# Design review: a four-helix minibinder against Immunity protein 49

The site on this target is mostly greasy: aromatic rings, leucines, alanines, a proline and a methionine line a shallow helical surface. Acidic side chains and exposed backbone groups interrupt it. A binder has to cover the oily part without stranding the polar groups, and it must do so with side chains that fit beside one another.

The target is Immunity protein 49 from Amycolatopsis sp. YIM 10, possibly one domain of it. Every structure and every change in binding described here is a computational model's prediction; none has been observed in an experiment.

Target sequence: MSGTDPEQMERFEAAPVLQLYYPPMELFYLLTQREDVKFNDSLANALELHKRYWTAEDERLRDPEGFVALGPLAIACLARDAGMIIEVESDYLPIHLLDGARVGEMST

Starting binder sequence: NFFKDFFKFFLIIIYYLFFKVLKRFKKLLKKKSYKKIAKKGNSSLLLFFIRVIEEDDDDDDDDDEKLAKYVKKLFFRQFSSFVKVFFFFFKKN

Computed backbone of the complex, before any changes:
């Protein structure tokens, strides 16, 4: 019990909210406002925060939950269905889940 | 409260979108060529498939069923986390 620093507990509890759960909410908000440039900037940032969280410790490196950014992917799928051009490329955002069928047949 | 209502709307939408993404995963698994697709440039997706299949200690021989179960489990964990964040922010009041 005495080994728990309140400042450390507050930061530990805040990290997944700031890195994993808030960014998809921001993406969804920017989509509803039709802010395409800001959406793509926020998406790039969301994927960087996802990487930071899932690579911060050895245990997380091996966890398959971190291999695909499900929250940002889900919102990016919605944005693309609504006609937005997604300019971000990332291993955490697999093209075959986003919309790979049409592109993969025509080129390399 | 606008933020609370927006968050509730977000939870409904993200829940629906997770089922859409799950459907895409299932389609990809049915192609039986997902290893070839992953090899071509989706290394993170390939590692995901390999890790999930090799981590399952069950002796069943249906890799597609293993992957579908795991993806469904991840979707529930992610959605539960969003719900927990919602109650954390709105129960402090």
């Amino acid at each position: 019990m005495s080994g728990t620093d309140p400042e450390q507990m507050e930061r530990f509890e805040a990290a997944p909210v700031l890195q994993l759960y808030y960014p998809p909410m921001e993406l969804f908000y920017l989509l509803t406002q039709r802010e395409d440039v800001k959406f793509n900037d926020s998406l790039a940032n969301a994927l960087e925060l996802h990487k930071r969280y899932w690579t911060a410790e050895d245990e997380r490196l091996r966890d398959p939950e971190g291999f695909v950014a499900l929250g940002p992917l889900a919102i990016a799928c919605l944005a693309r269905d609504a006609g937005m051009i997604i300019e971000v490329e990332s291993d955490y955002l697999p093209i075959h889940l986003l919309d790979g069928a049409r592109v993969g047949e025509m080129s390399t | 409260n606008f933020f609370k209502d927006f968050f509730k709307f977000f939870l409904i939408i993200i829940y629906y979108l997770f089922f859409k993404v799950l459907k895409r995963f299932k389609k990809l698994l049915k192609k039986k060529s997902y290893k070839k697709i992953a090899k071509k440039g989706n290394s993170s997706l390939l590692l995901f498939f390999i890790r999930v299949i090799e981590e399952d200690d069950d002796d069943d021989d249906d890799d597609d069923e293993k992957l579908a179960k795991y993806v469904k489990k991840l979707f529930f964990r992610q959605f539960s986390s969003f719900v927990k964040v919602f109650f954390f922010f709105f129960k402090k009041n």

In the starting model, the binder's helix 1 lies along the greasy surface. Its F6, F9, F10 and I13 meet the target's F28, while L17 and F18 reach the target's A74. The binder's K20 forms a salt bridge with the target's D81. Helix 3 covers the target's P64 and F67, and helix 4 runs past the target's E65, L70 and Y21. This is the first working design, and each mutant below is compared with the working design of its moment.

## 1. S44N

If we introduce S44N, what we will see, by prediction, is tighter binding. Position 44 is on the binder's helix 3. The serine hydrogen-bonds to the backbone of the target's F67 and touches D91. The asparagine keeps both and also rests against the F67 side chain. Elsewhere, the binder's F25 gains the target's L70, and its Y70 gains a hydrogen bond to the backbone of E65, while F89 loses V17. Plausibly, the larger polar side chain fills more of this spot without giving up its hydrogen bond. N44 is carried forward.

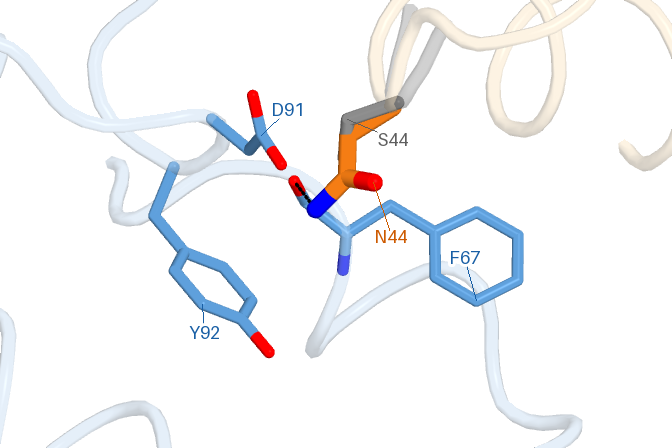
Close-up of S44N, with the old side chain gray, the new one orange and the target's F67, D91 and Y92 blue. Dashes in these pictures mark polar contacts in a single prediction; the text follows the consensus of the predictions, so the two can differ.

## 2. F10M + F88H

Judged against the working design, the F10M + F88H mutant's predicted hold on the target is much looser. F10, on helix 1, sits against the target's P24, M25 and F28; M10 keeps no lasting contact there. F88, on helix 4, touches the target's F12, whereas H88 only grazes E13. The whole binder shifts in the model, and F6 and F7 lose their contacts with F28, Y29 and M25. Losing two aromatic rings from a greasy surface probably contributes, but the pair cannot be separated. Neither substitution is kept.

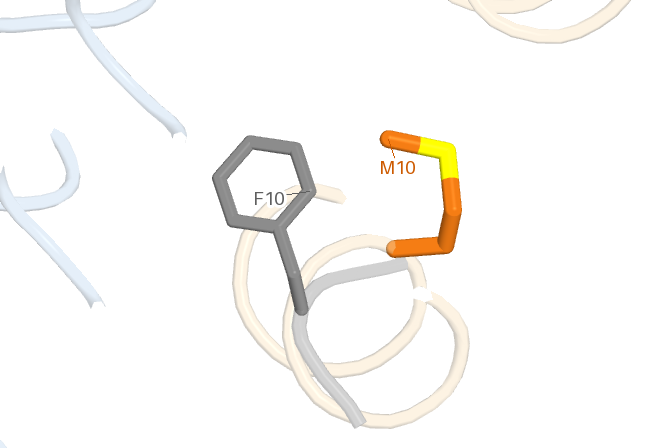
Close-up of F10M, with the old binder laid onto the new pose; no target residue is close enough to be drawn.

## 3. S33D + S81M

S33D + S81M on the binder: predicted binding is up vs. the working design. Position 33 is in a loop and has no lasting target contact with either residue. Position 81 is on helix 4, where the serine both touches and hydrogen-bonds to the target's Y21. The methionine gives up that hydrogen bond but still lies against Y21. A longer, greasier side chain may suit the aromatic ring better, though the two substitutions arrive together and the gain cannot be assigned to either. Both D33 and M81 join the working design.

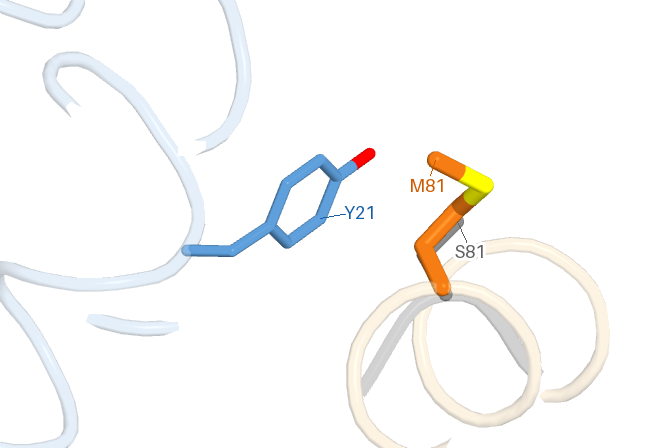
Close-up of S81M, with the target's Y21 drawn.

## 4. K40H + R51N

Once the K40H + R51N mutant is adopted, the binder is expected to bind the target about as before. Position 40, on helix 2, makes no lasting target contact before or after. R51, on helix 3, hydrogen-bonds to the backbone of the target's R62 and touches P64 and F67; N51 retains only P64. The shorter side chain loses reach, yet the prediction hardly moves, which suggests that these arginine contacts add little here. The working design keeps K40 and R51.

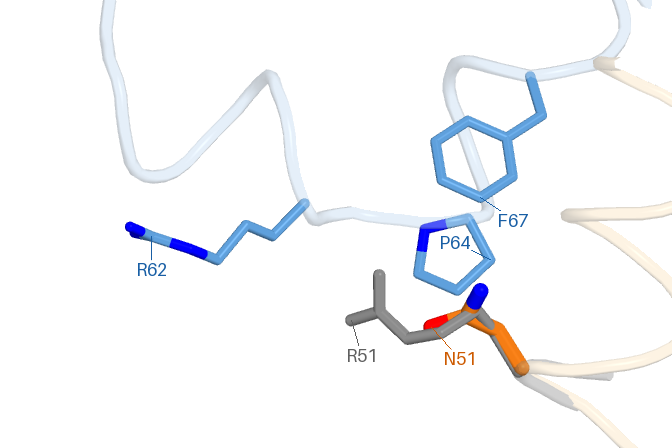
Close-up of R51N, with the target's R62, P64 and F67 drawn.

## 5. F48M + Q78Y

If we introduce F48M + Q78Y, what we will see is much looser predicted binding. On helix 3, F48 covers the target's P64, F67 and V68; M48 loses P64. On helix 4, Q78 touches the target's Y21 and L70 and hydrogen-bonds to E65. Y78 exchanges L70 and E65 for G71, including a hydrogen bond to its backbone. The binder's N42 also lets go of D91, and R51 loses F67. One likely factor is the loss of a flat aromatic ring at 48, but the bulkier residue at 78 could matter as much. Both substitutions are dropped.

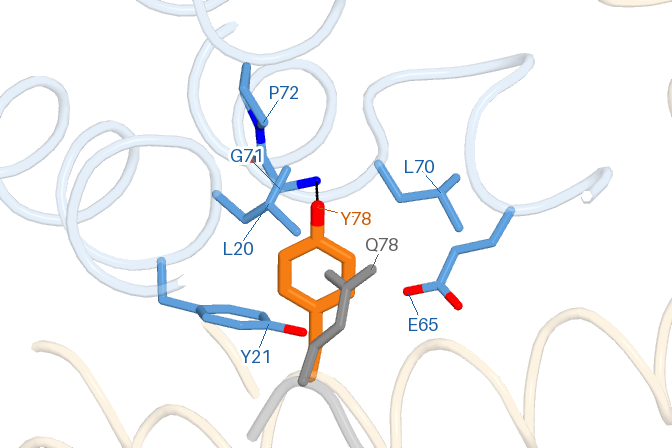
Close-up of Q78Y, with the target's L20, Y21, E65, L70, G71 and P72 drawn.

## 6. F48L + L74M

Judged against the working design, the F48L + L74M mutant's hold is looser, by prediction. L48 keeps the target's F67 but loses P64 and V68. On helix 4, M74 touches the same target residues as L74 did, E65 and L70. The binder's V85 trades M25 for Y21. The smaller side chain at 48 probably covers less of the greasy surface, which fits the contacts, though L74M is not ruled out as a contributor. F48 and L74 stay.

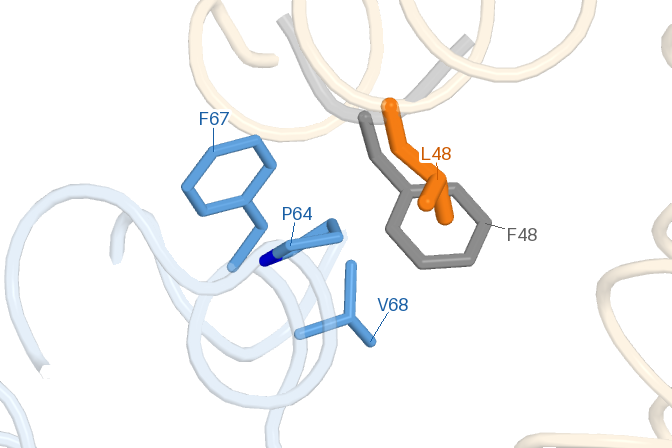
Close-up of F48L, with the target's P64, F67 and V68 drawn.

## 7. K20E + N44R

K20E + N44R on the binder: predicted binding is far down vs. the working design. K20, on helix 1, pairs with the target's D81; E20 has no lasting contact. N44 hydrogen-bonds to the backbone of the target's F67 and D91, and R44 only touches F67. The binder's N42 loses D91 too, and F25 loses L70. Placing a negative charge near an aspartate is likely to be unfavorable, but the share owed to each substitution is unknown. K20 and N44 remain.

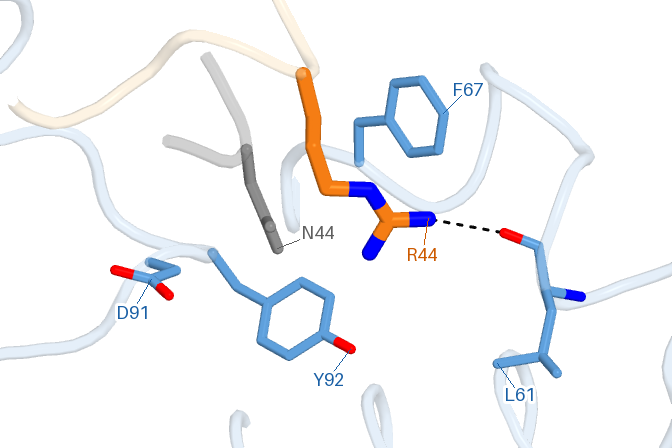
Close-up of N44R, with the target's L61, F67, D91 and Y92 drawn.

## 8. R24L + Y70Q

Once the R24L + Y70Q mutant is adopted, the binder is predicted to bind the target more loosely. R24, on helix 1, does several jobs: it touches the target's C77 and L97, forms a salt bridge with D81 and hydrogen-bonds to the backbone of L97. L24 touches only L97 and G100. On helix 4, Y70 rests on the target's P64 and hydrogen-bonds to the backbone of E65, while Q70 does neither. New contacts from V52 to P64 and from R77 to D63 do not make up for this. The uncharged leucine cannot pair with D81, a probable part of the cost. Neither substitution is carried forward.

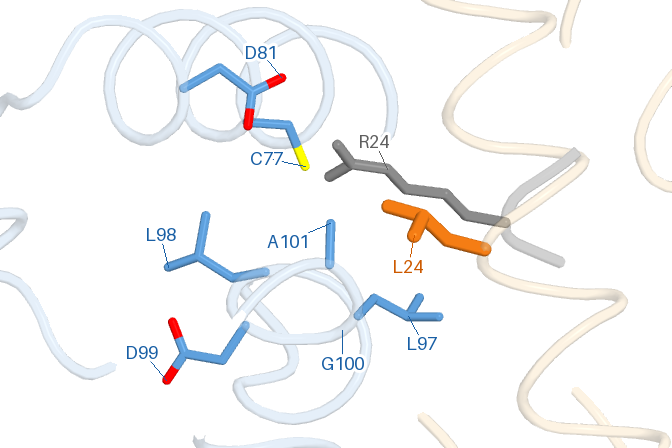
Close-up of R24L, with the target's C77, D81, L97, L98, D99, G100 and A101 drawn.

## 9. F9L + N42S

If we introduce F9L + N42S, what we will see, according to the model, is tighter binding. On helix 1, L9 still touches the target's F28, as F9 did. In the loop before helix 3, N42 hydrogen-bonds to the backbone of the target's S90 and D91 and touches D91 and P94; S42 gives up only the S90 bond. Nothing in these contacts explains the gain, and the two substitutions are not tested apart. Both L9 and S42 enter the working design.

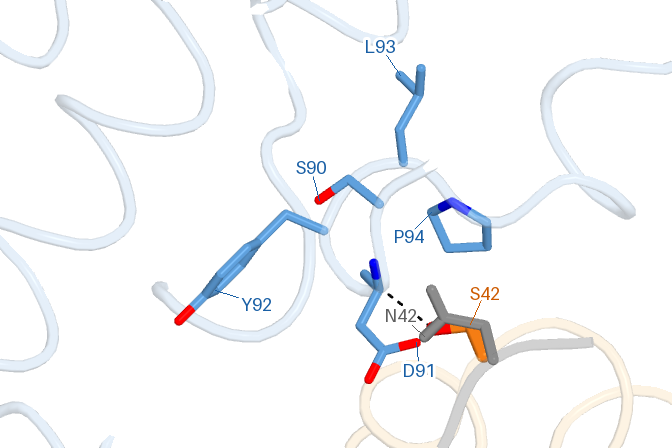
Close-up of N42S, with the target's S90, D91, Y92, L93 and P94 drawn.

## 10. F18Y

Judged against the working design, the F18Y mutant's predicted hold is neither firmer nor looser. F18, on helix 1, touches the target's L70 and A74. Y18 keeps both and adds G71, and the binder's Q78 gains a hydrogen bond to E65. The ring is preserved, which may be why the added hydroxyl changes so little. F18 stays.

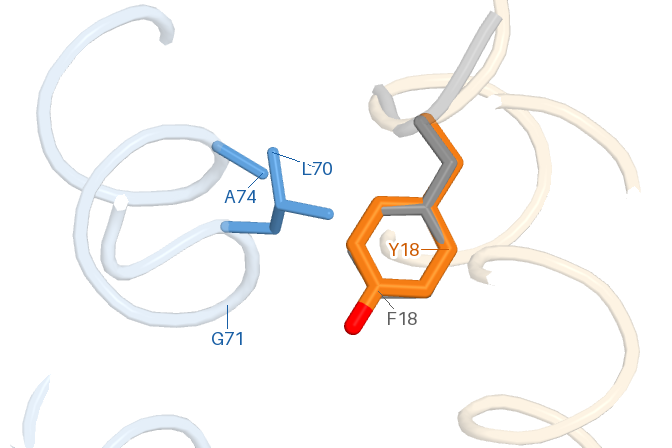
Close-up of F18Y, with the target's L70, G71 and A74 drawn.

## 11. I37N + F82I

I37N + F82I on the binder: predicted binding is down vs. the working design. On helix 2, I37 touches the target's H96; N37 instead hydrogen-bonds to H96 through its own backbone. On helix 4, F82 covers the target's Y21, P24 and M25, and I82 keeps only Y21. F75 loses L70, while L28 picks up H96 and L97. The smaller, non-aromatic side chain at 82 likely leaves greasy surface uncovered, though I37N may share the blame. I37 and F82 are retained.

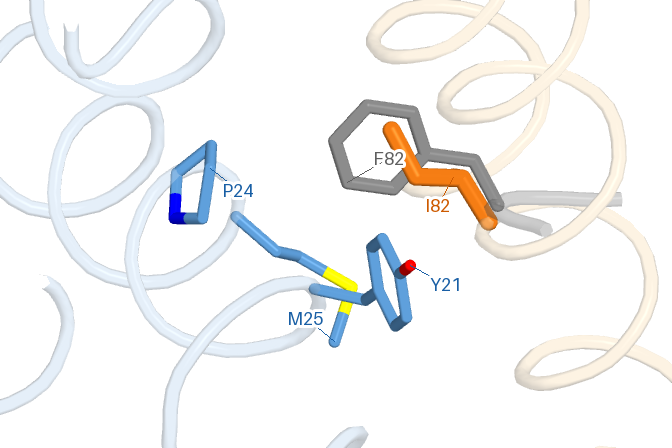
Close-up of F82I, with the target's Y21, P24 and M25 drawn.

## 12. R51K

Once the R51K mutant is adopted, the binder is predicted to bind the target about as before. K51 keeps its contact with the target's P64 but loses F67 and the hydrogen bond to the backbone of R62. Positive charge is conserved, but R51N also leaves the prediction level, so charge seems not to be critical here. R51 stays.

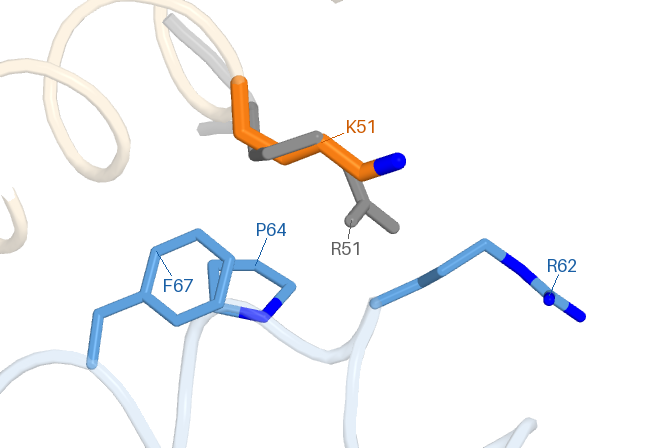
Close-up of R51K, with the target's R62, P64 and F67 drawn.

## 13. I12K + L28I

If we introduce I12K + L28I, what we will see is roughly steady predicted binding. Both positions are on helix 1. Residue 12 has no lasting target contact in either form. L28 lightly touches the target's H96 and V103, and I28 rests more firmly on both and adds L97. Leucine and isoleucine are alike in size and greasiness, which may explain the small effect. Neither substitution is kept.

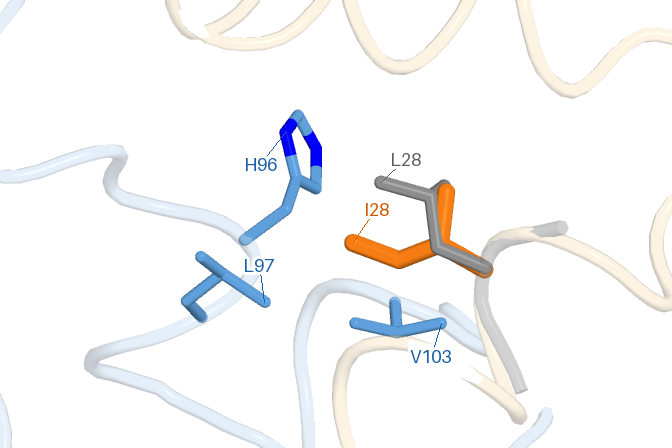
Close-up of L28I, with the target's H96, L97 and V103 drawn.

## 14. K40D + I50D

Judged against the working design, the K40D + I50D mutant's hold is about the same, by prediction. On helix 2, D40 newly touches the target's M106, where K40 makes no lasting contact. On helix 3, residue 50 stays clear of the target either way. S43 gains a hydrogen bond to D91, and Q78 gains one to E65. Since neither original side chain engages the target, there is probably little to lose. K40 and I50 stay.

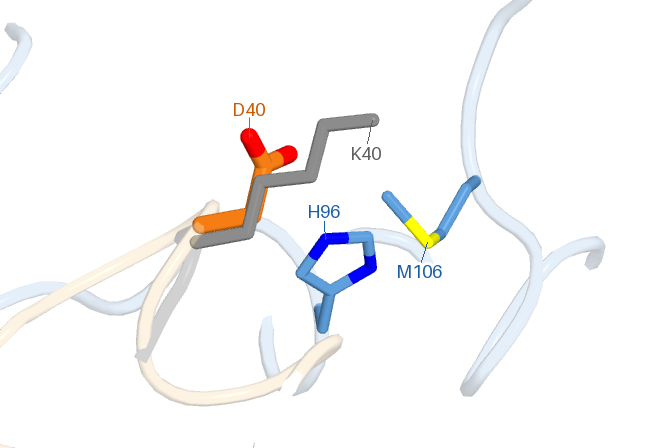
Close-up of K40D, with the target's H96 and M106 drawn.

## 15. F18Y + R51K

F18Y + R51K on the binder: predicted binding is flat vs. the working design. The contacts repeat those of the separate mutants. Y18 adds the target's G71 to L70 and A74, and K51 keeps P64 but loses F67 and the R62 backbone bond. L28 also gains V103, and Q78 gains E65. Two substitutions that are each neutral appear to remain neutral together. The working design is unchanged.

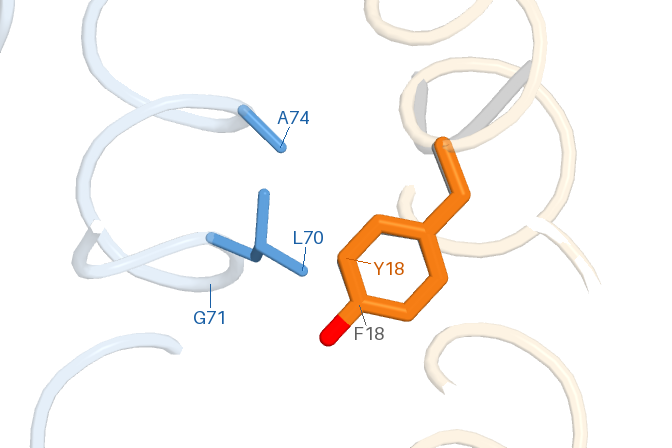
Close-up of F18Y in the F18Y + R51K mutant, with the target's L70, G71 and A74 drawn.

## 16. L74I

Once the L74I mutant is adopted, the binder is expected to hold the target about as before. I74 touches the target's E65 and L70, just as L74 does, and Q78 gains a hydrogen bond to E65. The two side chains have the same size and character, a likely reason for the level result. L74 stays.

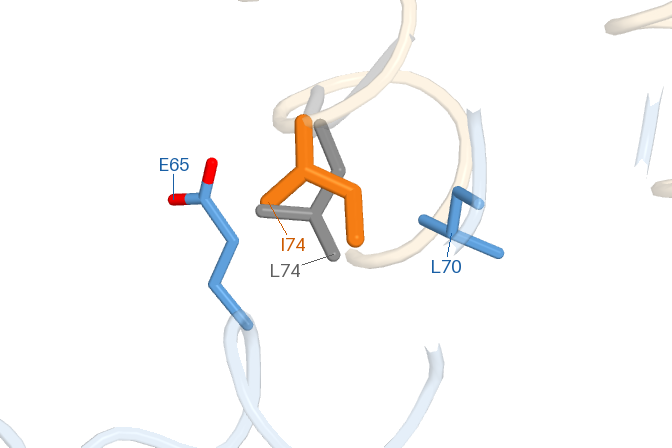
Close-up of L74I, with the target's E65 and L70 drawn.

## The final design

The best design is the one reached with F9L + N42S. It carries F9L, S33D, N42S, S44N and S81M, and it is predicted to bind far more tightly than the starting design.

Final binder sequence: NFFKDFFKLFLIIIYYLFFKVLKRFKKLLKKKDYKKIAKKGSSNLLLFFIRVIEEDDDDDDDDDEKLAKYVKKLFFRQFSMFVKVFFFFFKKN

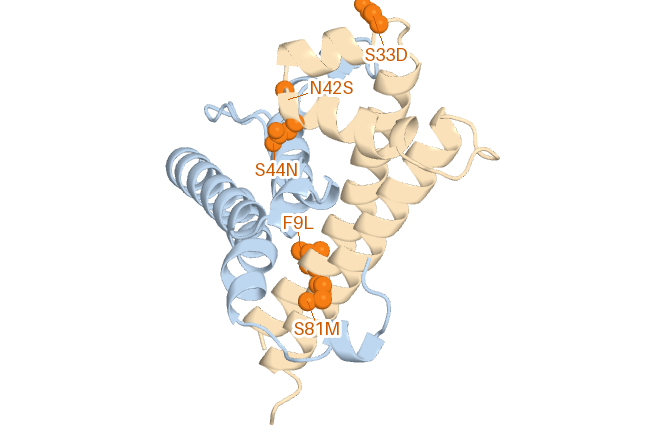
The whole final complex, with the target pale blue, the binder pale orange and the side chains that differ from the start shown as orange spheres.

## What this target wants from a binder

The predictions favor broad greasy cover from helices 1 and 4. Binder positions 10 and 82 face the target's P24 and M25, and phenylalanine looks the safer choice at both, although each replacement was tested alongside another substitution. Position 48, against the target's P64, F67 and V68, also seems to want phenylalanine: methionine and leucine both appear in weaker mutants, again never alone. An aromatic ring is not needed everywhere, since L9 sits in the best design. At position 18, tyrosine serves as well as phenylalanine, and at position 74, isoleucine serves as well as leucine.

Near the target's D81, the predictions favor positive charge, with lysine at 20 and arginine at 24. Avoid an acid at 20 and be wary of a plain greasy residue at 24, remembering that both tests were paired. At position 44, asparagine beats serine in a clean comparison; arginine there looks risky. Y70 is worth keeping for its contacts with P64 and E65, with the same reservation.

Position 81 can take methionine against the target's Y21, and position 42 can take serine beside D91, though neither gain is isolated. Position 51 is forgiving: lysine alone leaves the prediction level. Positions 12, 40 and 50 also tolerate the polar or charged residues tried, so they are reasonable places to adjust other properties without expecting tighter binding.